The target is a PilZ domain-containing protein from Pseudobdellovibrionaceae.

Target sequence: MAAQPQRPASVRRRFPRRIFRRGIGVLSAGKYFIATGCEIGEGGVSFTTDTSIRIGGLVVLSFQIPDGQFISVRAEVRNEAKNNEGHLNYGTAFETVSFERKREIRNFVTNRPESEI

Starting nanobody, numbered sequentially along the chain: QVQLQESGGGLVQPGGSLRLSCAASGDFSSMKIVGWYRQAPGHQRELVAVKPSFGIAVYTESVKGRFTISRDNARKMVYLQMNSLKPEDTAVYYCNANEGFGVIDPNSPYGYWGQGTQVTVSS

Predicted structure:
């Protein structure tokens, strides 16, 4: 596994991601809870929670990029996995994000310090 | 522990505005999340607005852009500014505060609740 290059089938993401360990407010099916972020990229964010969420469902996510503005965005839940601690990990894809918010996320991702690699 | 008391409801014409207030007594500083919920006749209680201490408010889609939740820690108050009111906003409005544990589900109430205040929007 190249730290970067991989076999052909490894290219699943078009954009890089960065570790994002911030609280994420989740509004799902009329219920609200705080999840723990995992990774963020231009196209979406992942988080862990103990609350089951429907794959394919739409949620409203709210969070803040460090030193950035608070972001509220609609996202589709794309996948679920159980982590090593038994918590649920969800990947989501943003439905619509303004150009300015995409740029803030991209800047955060590209300014990743080496300590996070 | 906190006790919550809503006020500011009333009768208003479509397009009008109201500001709901929720006065807290007790340990309000321990409340990590505040919110407003409503229940119309024949309907289940639904989330209107939720504001965590460390983030921005989240609103149900039907009120986004018209309603604004706010919190004043010094006065121990939670507010809901309601603009451009519509007949479908008619409901009893409830204030909620909680310590931020678990899922906030309108149909399985968690945390501390007020008694409610009636908002009626009619022509």
């Amino acid at each position: 596994m190249a730290a970067q290059p991989q076999r052909p089938a490894s290219v699943r993401r078009r954009f890089p991601r960065r570790i994002f360990r911030r609280g994420i407010g989740v509004l799902s099916a009329g219920k609200y809870f705080i999840a723990t972020g995992c990774e963020i990229g231009e196209g979406g964010v992942s988080f862990t929670t103990d609350t089951s969420i429907r794959i394919g469902g739409l949620v409203v996510l709210s969070f803040q990029i460090p030193d950035g503005q608070f972001i509220s965005v609609r996202a589709e839940v794309r996948n679920e996995a159980k982590n090593n601690e038994g918590h649920l990990n969800y990947g989501t894809a943003f439905e619509t994000v303004s150009f300015e918010r995409k740029r803030e996320i991209r800047n955060f991702v590209t300014n990743r310090p080496e300590s996070e690699i | 522990q906190v006790q919550l008391q809503e006020s500011g409801g009333g009768l208003v014409q479509p397009g009008g505005s109201l500001r709901l207030s929720c006065a807290a007594s007790g340990d309000f500083s321990s409340m990590k999340i505040v919110g407003w919920y409503r229940q119309a006749p024949g309907h289940q209680r639904e989330l209107v607005a939720v504001k965590p201490s460390f983030g921005i408010a989240v609103y149900t889609e039907s009120v986004k852009g018209r309603f604004t939740i706010s919190r004043d820690n010094a006065r121990k108050m939670v507010y809901l500014q309601m603009n451009s009111l519509k007949p479908e906003d008619t409901a009893v409005y409830y204030c909620n505060a909680n310590e931020g544990f678990g899922v906030i589900d309108p149909n399985s109430p968690y945390g501390y609740w007020g008694q409610g205040t009636q908002v009626t929007v009619s022509s």

All structures and effects on binding described here were computed with a model, not measured.

The first design introduced p.Val58Lys in the nanobody's CDR2, where valine packed against target Leu27, Tyr32 and Val60. It was strongly disfavored by the calculation, and the starting sequence remained the baseline. The model could not place the variant reliably, probably because a charged side chain is costly to bury among those hydrophobic residues.

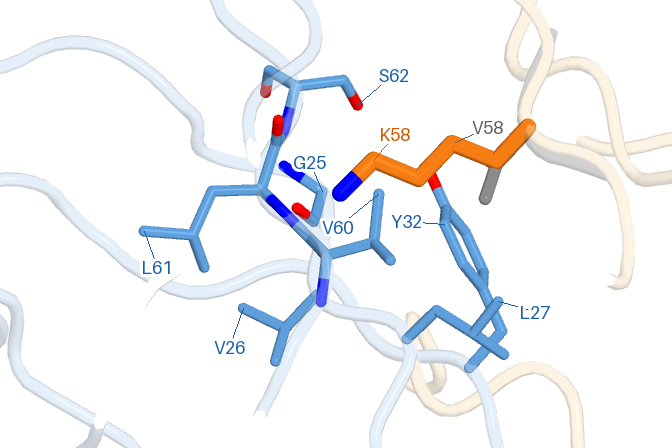
p.Val58Lys laid onto the earlier pose, with the old side chain gray, the new one orange and target residues, including Leu27, Tyr32 and Val60, blue. Dashes in these pictures mark polar contacts in a single prediction; the discussion ignores those that don't recur across predictions.

The next design paired p.Gly55Thr with p.Val58Leu, both in CDR2. The glycine had only grazed target Phe70, while the valine sat on the patch just described. Predicted binding was stronger, and this became the baseline. Thr55 packed against target Ser62, Phe63 and Phe70 and hydrogen-bonded to the Phe63 backbone, while Leu58 kept valine's partners and added Ser62. Nearby, binder Ile33, Pro52 and Phe54 gained contacts with target Ile34, Tyr32 and Gly23, respectively, though Ile56 stopped packing on Ser62. A closer fit probably helped, but this design could not separate the two mutations.

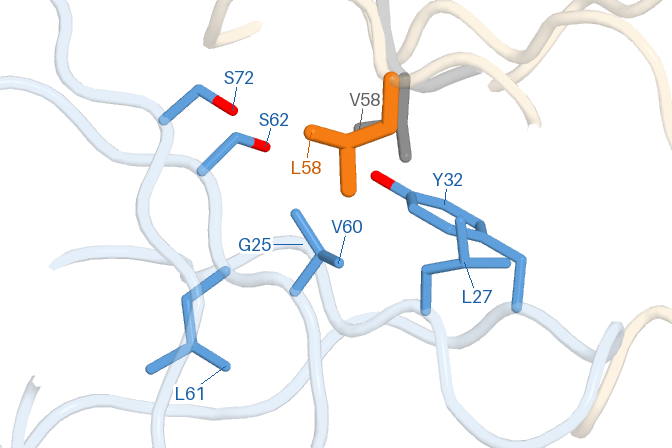
p.Val58Leu with target residues including Leu27, Tyr32, Val60 and Ser62.

Two side chains were then shortened by p.Ile33Val and p.Ile56Ala. Ile33, in CDR1, had rested on target Tyr32 and Ile34. Ile56, in CDR2, had packed against Phe70 and Ser72 and made a backbone hydrogen bond to Ser62. The pair scored far below the baseline and was dropped. No dependable pose emerged, leaving the cause unclear.

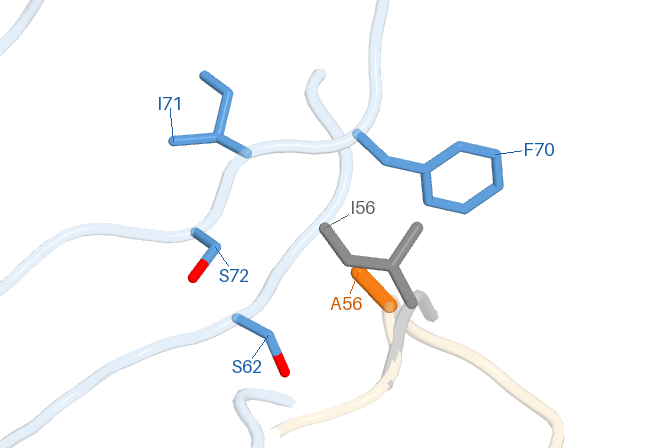
p.Ile56Ala laid onto the earlier pose, near target Ser62, Phe70 and Ser72.

In CDR3, p.Gly100Phe and p.Gly102Met replaced two glycines, the first brushing target Ile34 and the second Tyr32 and Phe33. By the model, this design was much less likely to bind, and it was set aside. Its position on the target was uncertain. Glycine permits backbone angles that other residues resist, so either substitution may have distorted the loop.

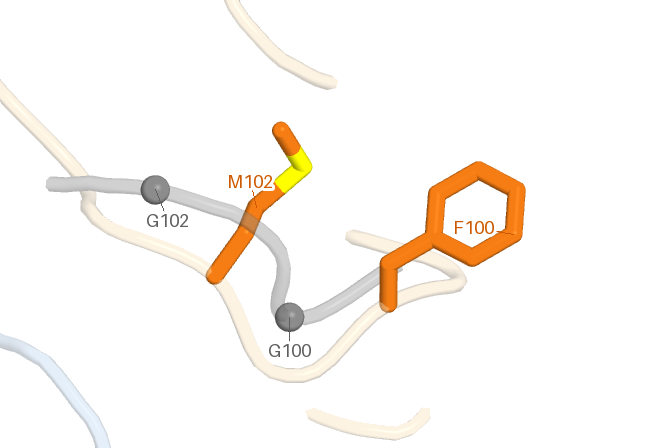
p.Gly100Phe and p.Gly102Met, with no target residue close enough to be drawn.

Farther along CDR3, p.Gly111Asn changed a residue with no consistent target contact. Predicted binding was far weaker, so the glycine stayed. The model settled on no clear complex, and any effect was presumably indirect, through the shape of the loop.

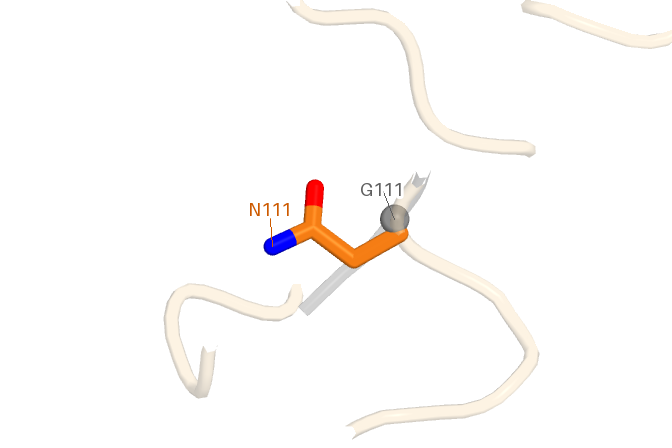
p.Gly111Asn laid onto the earlier pose, with no target residue near enough to show.

The mutation p.Phe101Lys altered another CDR3 residue that made no lasting contact with the target. It scored about level with the baseline and was not adopted. The lysine also stayed clear of the target, which may explain why such a different side chain was tolerated.

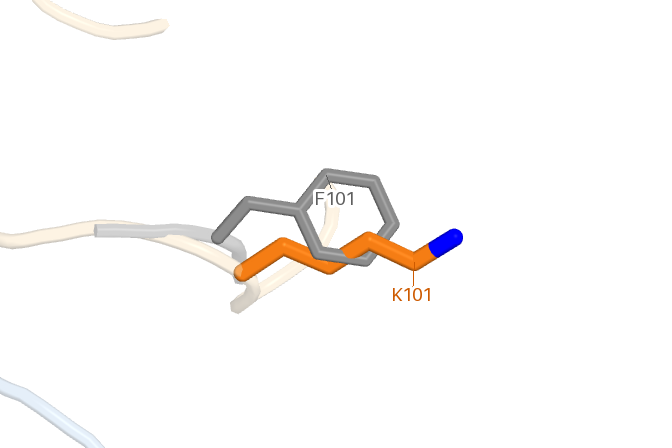
p.Phe101Lys, with no target residue within drawing range.

One design then combined p.Ile33Val, p.Ile56Ala and p.Phe101Lys. In the baseline, Ile33 touched target Tyr32 and Ile34, Ile56 touched Ser62, Phe70 and Ser72, and Phe101 had no steady partner. The combination was favored by the calculation, and all three mutations were carried forward. Val33 kept Tyr32, Ala56 kept Phe70 and the backbone bond to Ser62, and Lys101 remained unengaged. Packing was actually sparser, with binder Thr55 also losing Phe70, so the contacts did not explain the gain. A very unfavorable pair and a neutral mutation had improved the prediction together, a warning against simply adding up effects.

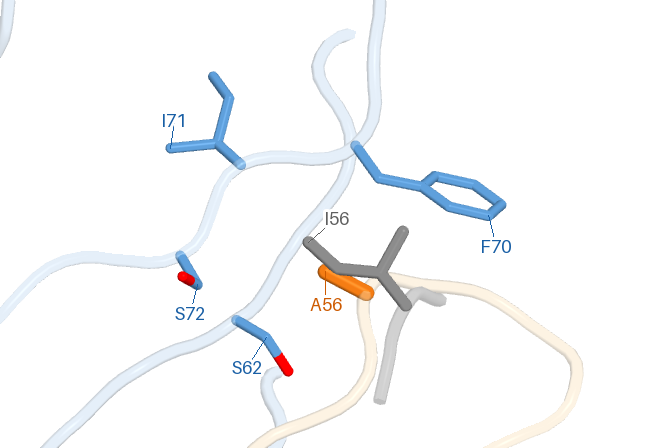
p.Ile56Ala beside target Ser62, Phe70, Ile71 and Ser72.

Next came p.Thr55Gln with p.Pro106Tyr. Thr55 had packed against target Ser62 and Phe63 and bonded to the latter's backbone, whereas Pro106, in CDR3, only skimmed Gly30. The design was predicted to bind much more weakly and was discarded, with no trustworthy pose to inspect. Glutamine may have been too long to reproduce threonine's bond, or losing proline may have loosened CDR3.

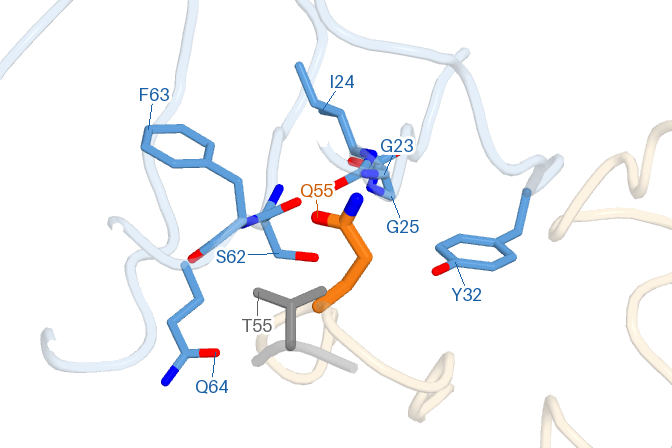
p.Thr55Gln laid onto the earlier pose, near target Tyr32, Ser62, Phe63 and Gln64.

Three CDR2 mutations followed together: p.Pro52Arg, p.Thr55Val and p.Leu58Asp. Pro52 had lain against target Tyr32, Thr55 against Ser62 and Phe63, and Leu58 against Leu27, Tyr32, Val60 and Ser62. The calculation strongly disfavored the set, and the baseline held. No convincing complex formed in the model. Valine lacks threonine's hydroxyl, and the other two mutations brought charge to largely nonpolar surfaces, so any of them could have been responsible.

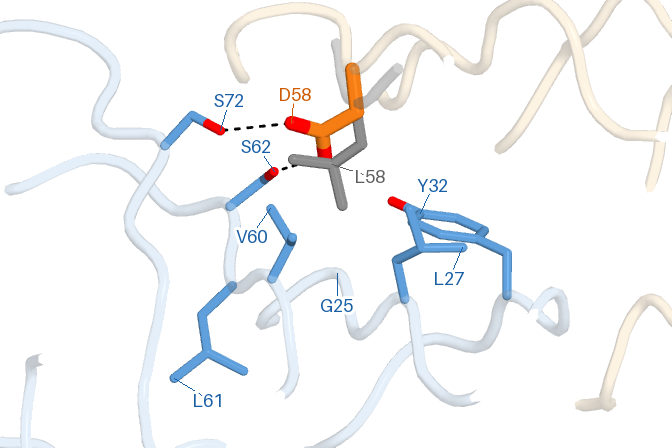
p.Leu58Asp with target residues including Leu27, Tyr32 and Val60.

With p.Glu99Pro, the change fell on a CDR3 residue that had no regular partner on the target. Predicted binding was essentially unchanged, and the baseline kept its glutamate. Proline made no steady contact either, suggesting that the loop could accept a rigid, uncharged residue here.

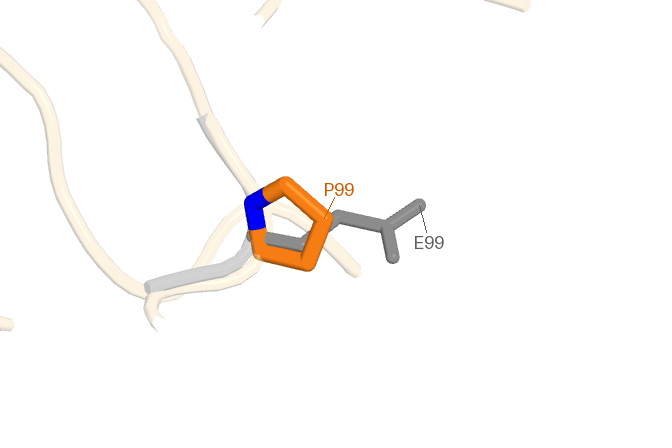
p.Glu99Pro, with no target residue close enough to appear.

The mutation p.Gly111Asn was tried again on the current baseline, where the glycine still lacked a stable target contact. It scored below the baseline and was left out. This time there was a pose to examine: Asn111 stayed off the target, but framework residue Leu47 lost its packing against target Leu27. Setbacks in two backgrounds suggested that this glycine supported the nanobody's own geometry.

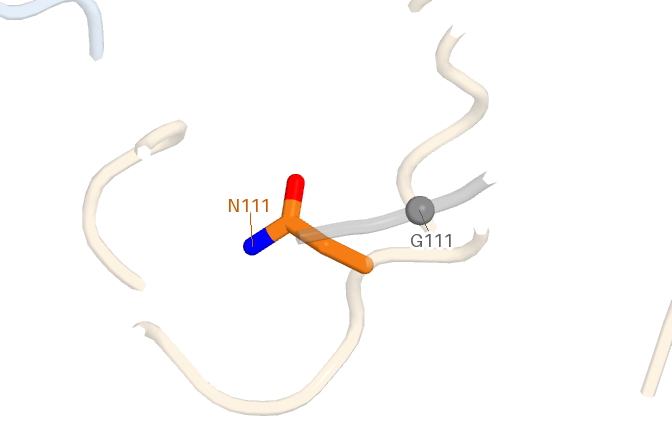
p.Gly111Asn, with no target residue nearby to draw.

Another design brought together p.Phe54Leu and p.Ala57Asp in CDR2 and p.Ile104Leu in CDR3. Phe54 had covered target Gly23, Ile24 and Ile34, and Ala57 had lightly touched Ser72. Ile104 had packed on Tyr32, with a hydrogen bond joining their backbones. The model rated the design far less likely to bind, and it went no further. Without a reliable pose, the loss of the ring, the added charge and the altered branching at position 104 all remained plausible causes.

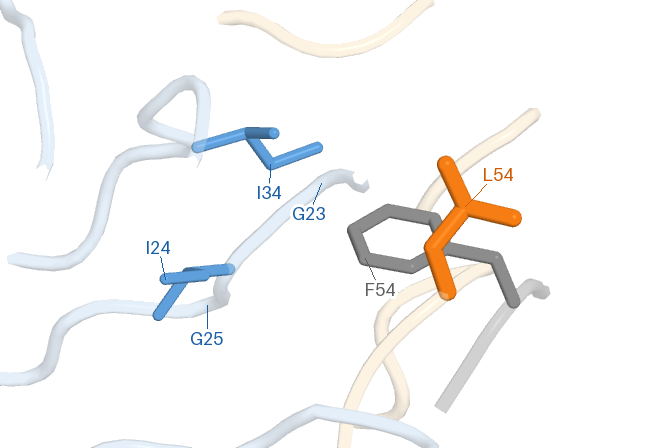
p.Phe54Leu laid onto the earlier pose, near target Gly23, Ile24, Gly25 and Ile34.

The pair p.Thr55Ser and p.Gly100Ala removed one methyl group and added another. Thr55 had engaged target Ser62 and Phe63, while Gly100 had barely reached Ile34. Predicted binding was much weaker, and neither mutation was kept. Yet Ser55 hydrogen-bonded to both target backbones and to the Ser62 side chain, and Ala100 packed on Ile34. Binder Leu58 did lose target Val60. The extra bonds may have failed to offset poorer packing or strain at the former glycine.

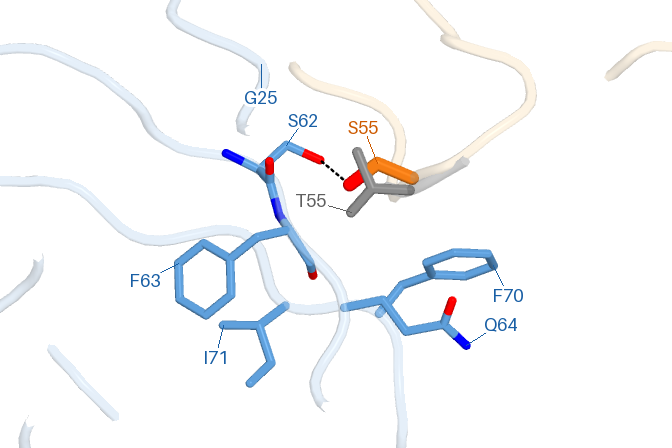
p.Thr55Ser beside target Ser62, Phe63, Gln64 and Phe70.

A single mutation, p.Phe54Tyr, added a hydroxyl to the ring that lay on target Gly23, Ile24 and Ile34. It scored far below the baseline, so phenylalanine stayed. Tyr54 retained only Ile34, and binder Val103 lost its contact with target Thr51. The site probably had little room for a polar group at the ring's tip, pushing it away from Gly23 and Ile24.

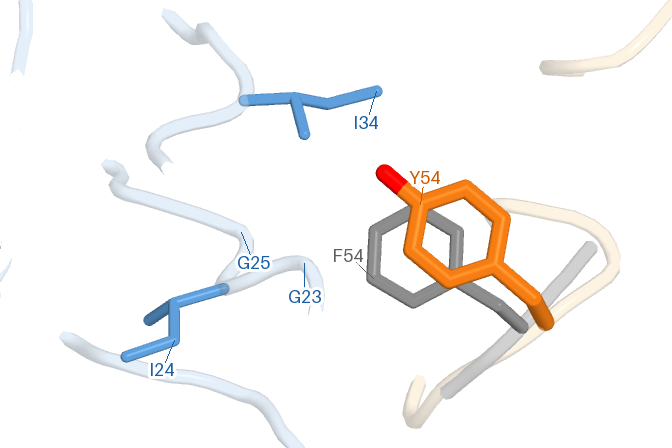
p.Phe54Tyr with target Gly23, Ile24, Gly25 and Ile34.

In CDR3, p.Asp105Ala replaced an aspartate that packed against target Lys31 and formed a salt bridge with it. The variant was heavily disfavored by the calculation and was not retained. The model could no longer dock it with confidence. Alanine cannot pair with lysine's positive charge, so the salt bridge was probably an important anchor.

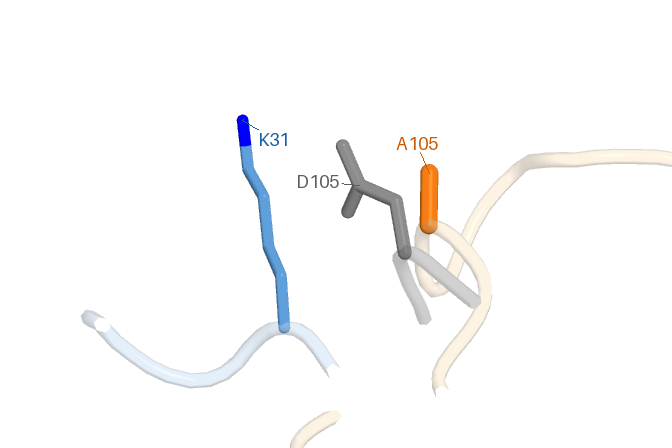
p.Asp105Ala laid onto the earlier pose, next to target Lys31.

Back in CDR2, p.Lys51Val changed a residue that made only glancing contact with target Phe70. This design was predicted to bind more tightly and became the baseline. Val51 had no steady target contact, but binder Lys32 now packed against target Ile34. The benefit was likely indirect: valine suits extended backbone shapes and may have steadied the base of CDR2.

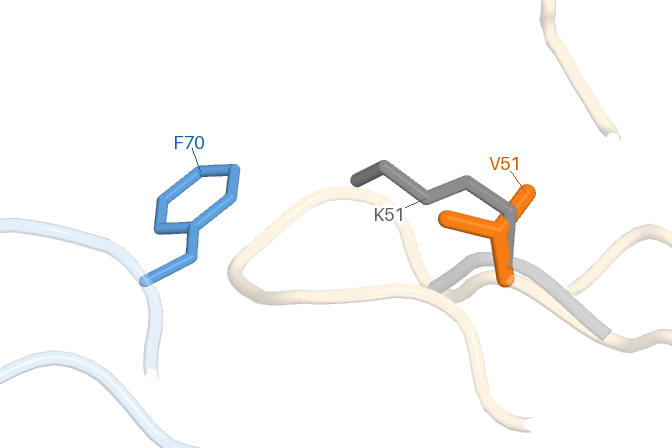
p.Lys51Val near target Phe70.

The mutation p.Leu58Ala trimmed a side chain that by then touched target Leu27, Tyr32, Val60, Leu61 and Ser62. It scored about the same as the baseline, which stayed in place. Ala58 kept only Leu27, and binder Pro52 lost target Tyr32. Leucine's broad packing thus seemed dispensable in this background. Given the earlier lysine and aspartate designs, avoiding charge here may have mattered more than filling the space.

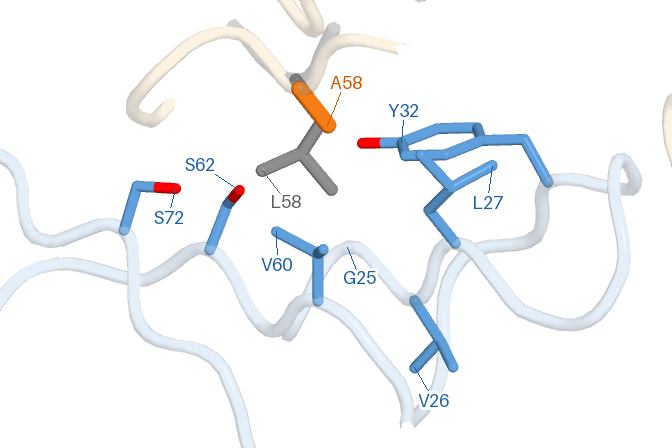
p.Leu58Ala with target residues including Leu27, Tyr32, Val60 and Ser62.

The reversion p.Thr55Gly removed the side chain that packed on target Ser62 and Phe63 and bonded to the Phe63 backbone. By the model, binding became far less likely, and threonine was retained. Gly55 merely grazed Ser62 and Phe70. Binder Lys32, Pro52 and Leu58 lost target Ile34, Tyr32 and Leu61, respectively, although Phe54 gained Gly25 and Ala56 gained Ser72. This isolated threonine's contribution and suggested that it supplied much of the earlier gain it had shared with Leu58.

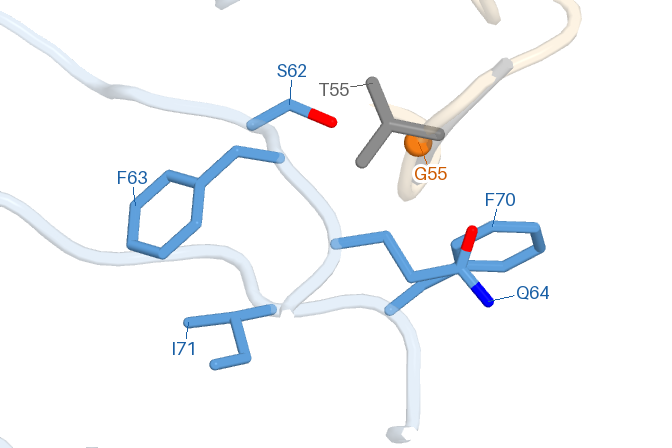
p.Thr55Gly beside target Ser62, Phe63 and Phe70.

The mutations p.Thr55Asp and p.Tyr59Val changed the same threonine, on target Ser62 and Phe63, and a CDR2 tyrosine that just brushed Leu27. Predicted binding was weaker, leaving the baseline unchanged. Asp55 packed on Phe70 without the bond to Phe63, and Val59 lightly touched Val60. Binder Leu47, Ala56 and Glu61 gained contacts, while Pro52 and Leu58 each lost one. A charged aspartate cannot donate a hydrogen bond as threonine does, a plausible cause, though the mutation at position 59 may have contributed.

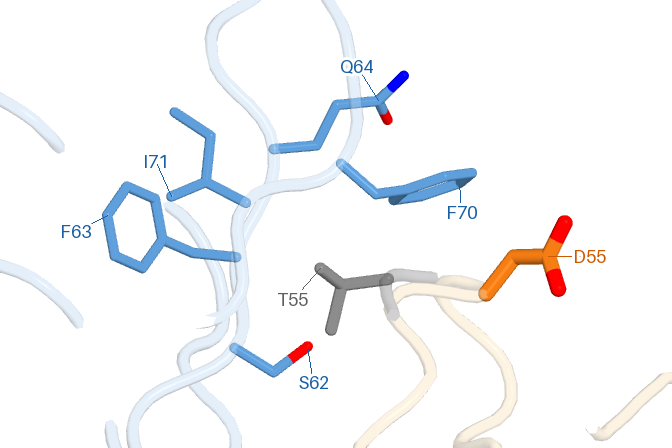
p.Thr55Asp near target Ser62, Phe63, Gln64 and Phe70.

The best design overall carried p.Ile33Val, p.Lys51Val, p.Gly55Thr, p.Ile56Ala, p.Val58Leu and p.Phe101Lys. It scored far above the starting nanobody, and the model was confident in its interface.

Final sequence: QVQLQESGGGLVQPGGSLRLSCAASGDFSSMKVVGWYRQAPGHQRELVAVVPSFTAALYTESVKGRFTISRDNARKMVYLQMNSLKPEDTAVYYCNANEGKGVIDPNSPYGYWGQGTQVTVSS

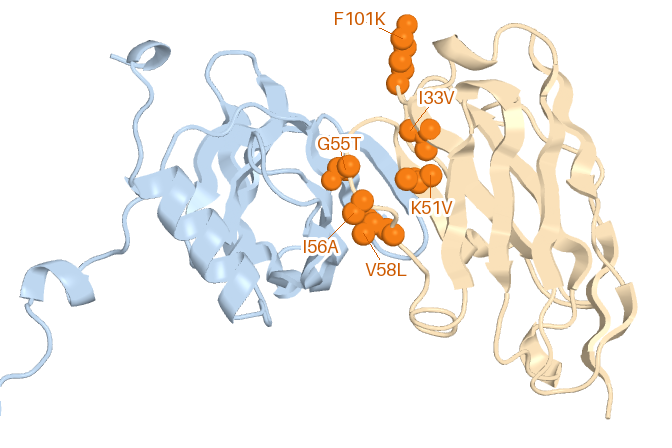
The whole final complex, with the target pale blue, the binder pale orange and side chains that differ from the start shown as orange spheres.

For this target, the predictions favor nonpolar cover over its strands, held by a few well-placed polar bonds. CDR2 carries much of that interface, with phenylalanine at binder position 54 against target Gly23, Ile24 and Ile34, and threonine at 55 bonding to the Phe63 backbone. Alanine suffices at 56, in combination with Val33 and Lys101, since the bond to target Ser62 uses its backbone. Position 58 suits an uncharged, nonpolar side chain facing target Leu27, and valine is preferred to lysine at 51. Target Tyr32 is surrounded by binder Val33, Val50, Pro52, Leu58 and Ile104, the last also bonding to its backbone, while Asp105 supplies the negative charge for target Lys31.

The predictions argue against charge at binder position 58, tyrosine at 54, replacing Thr55 and removing the Asp105 salt bridge. They also favor keeping Gly111 and, less certainly because they were never changed alone, Gly100 and Gly102. Positions 99 and 101, which made no steady contact with the target, appear more forgiving.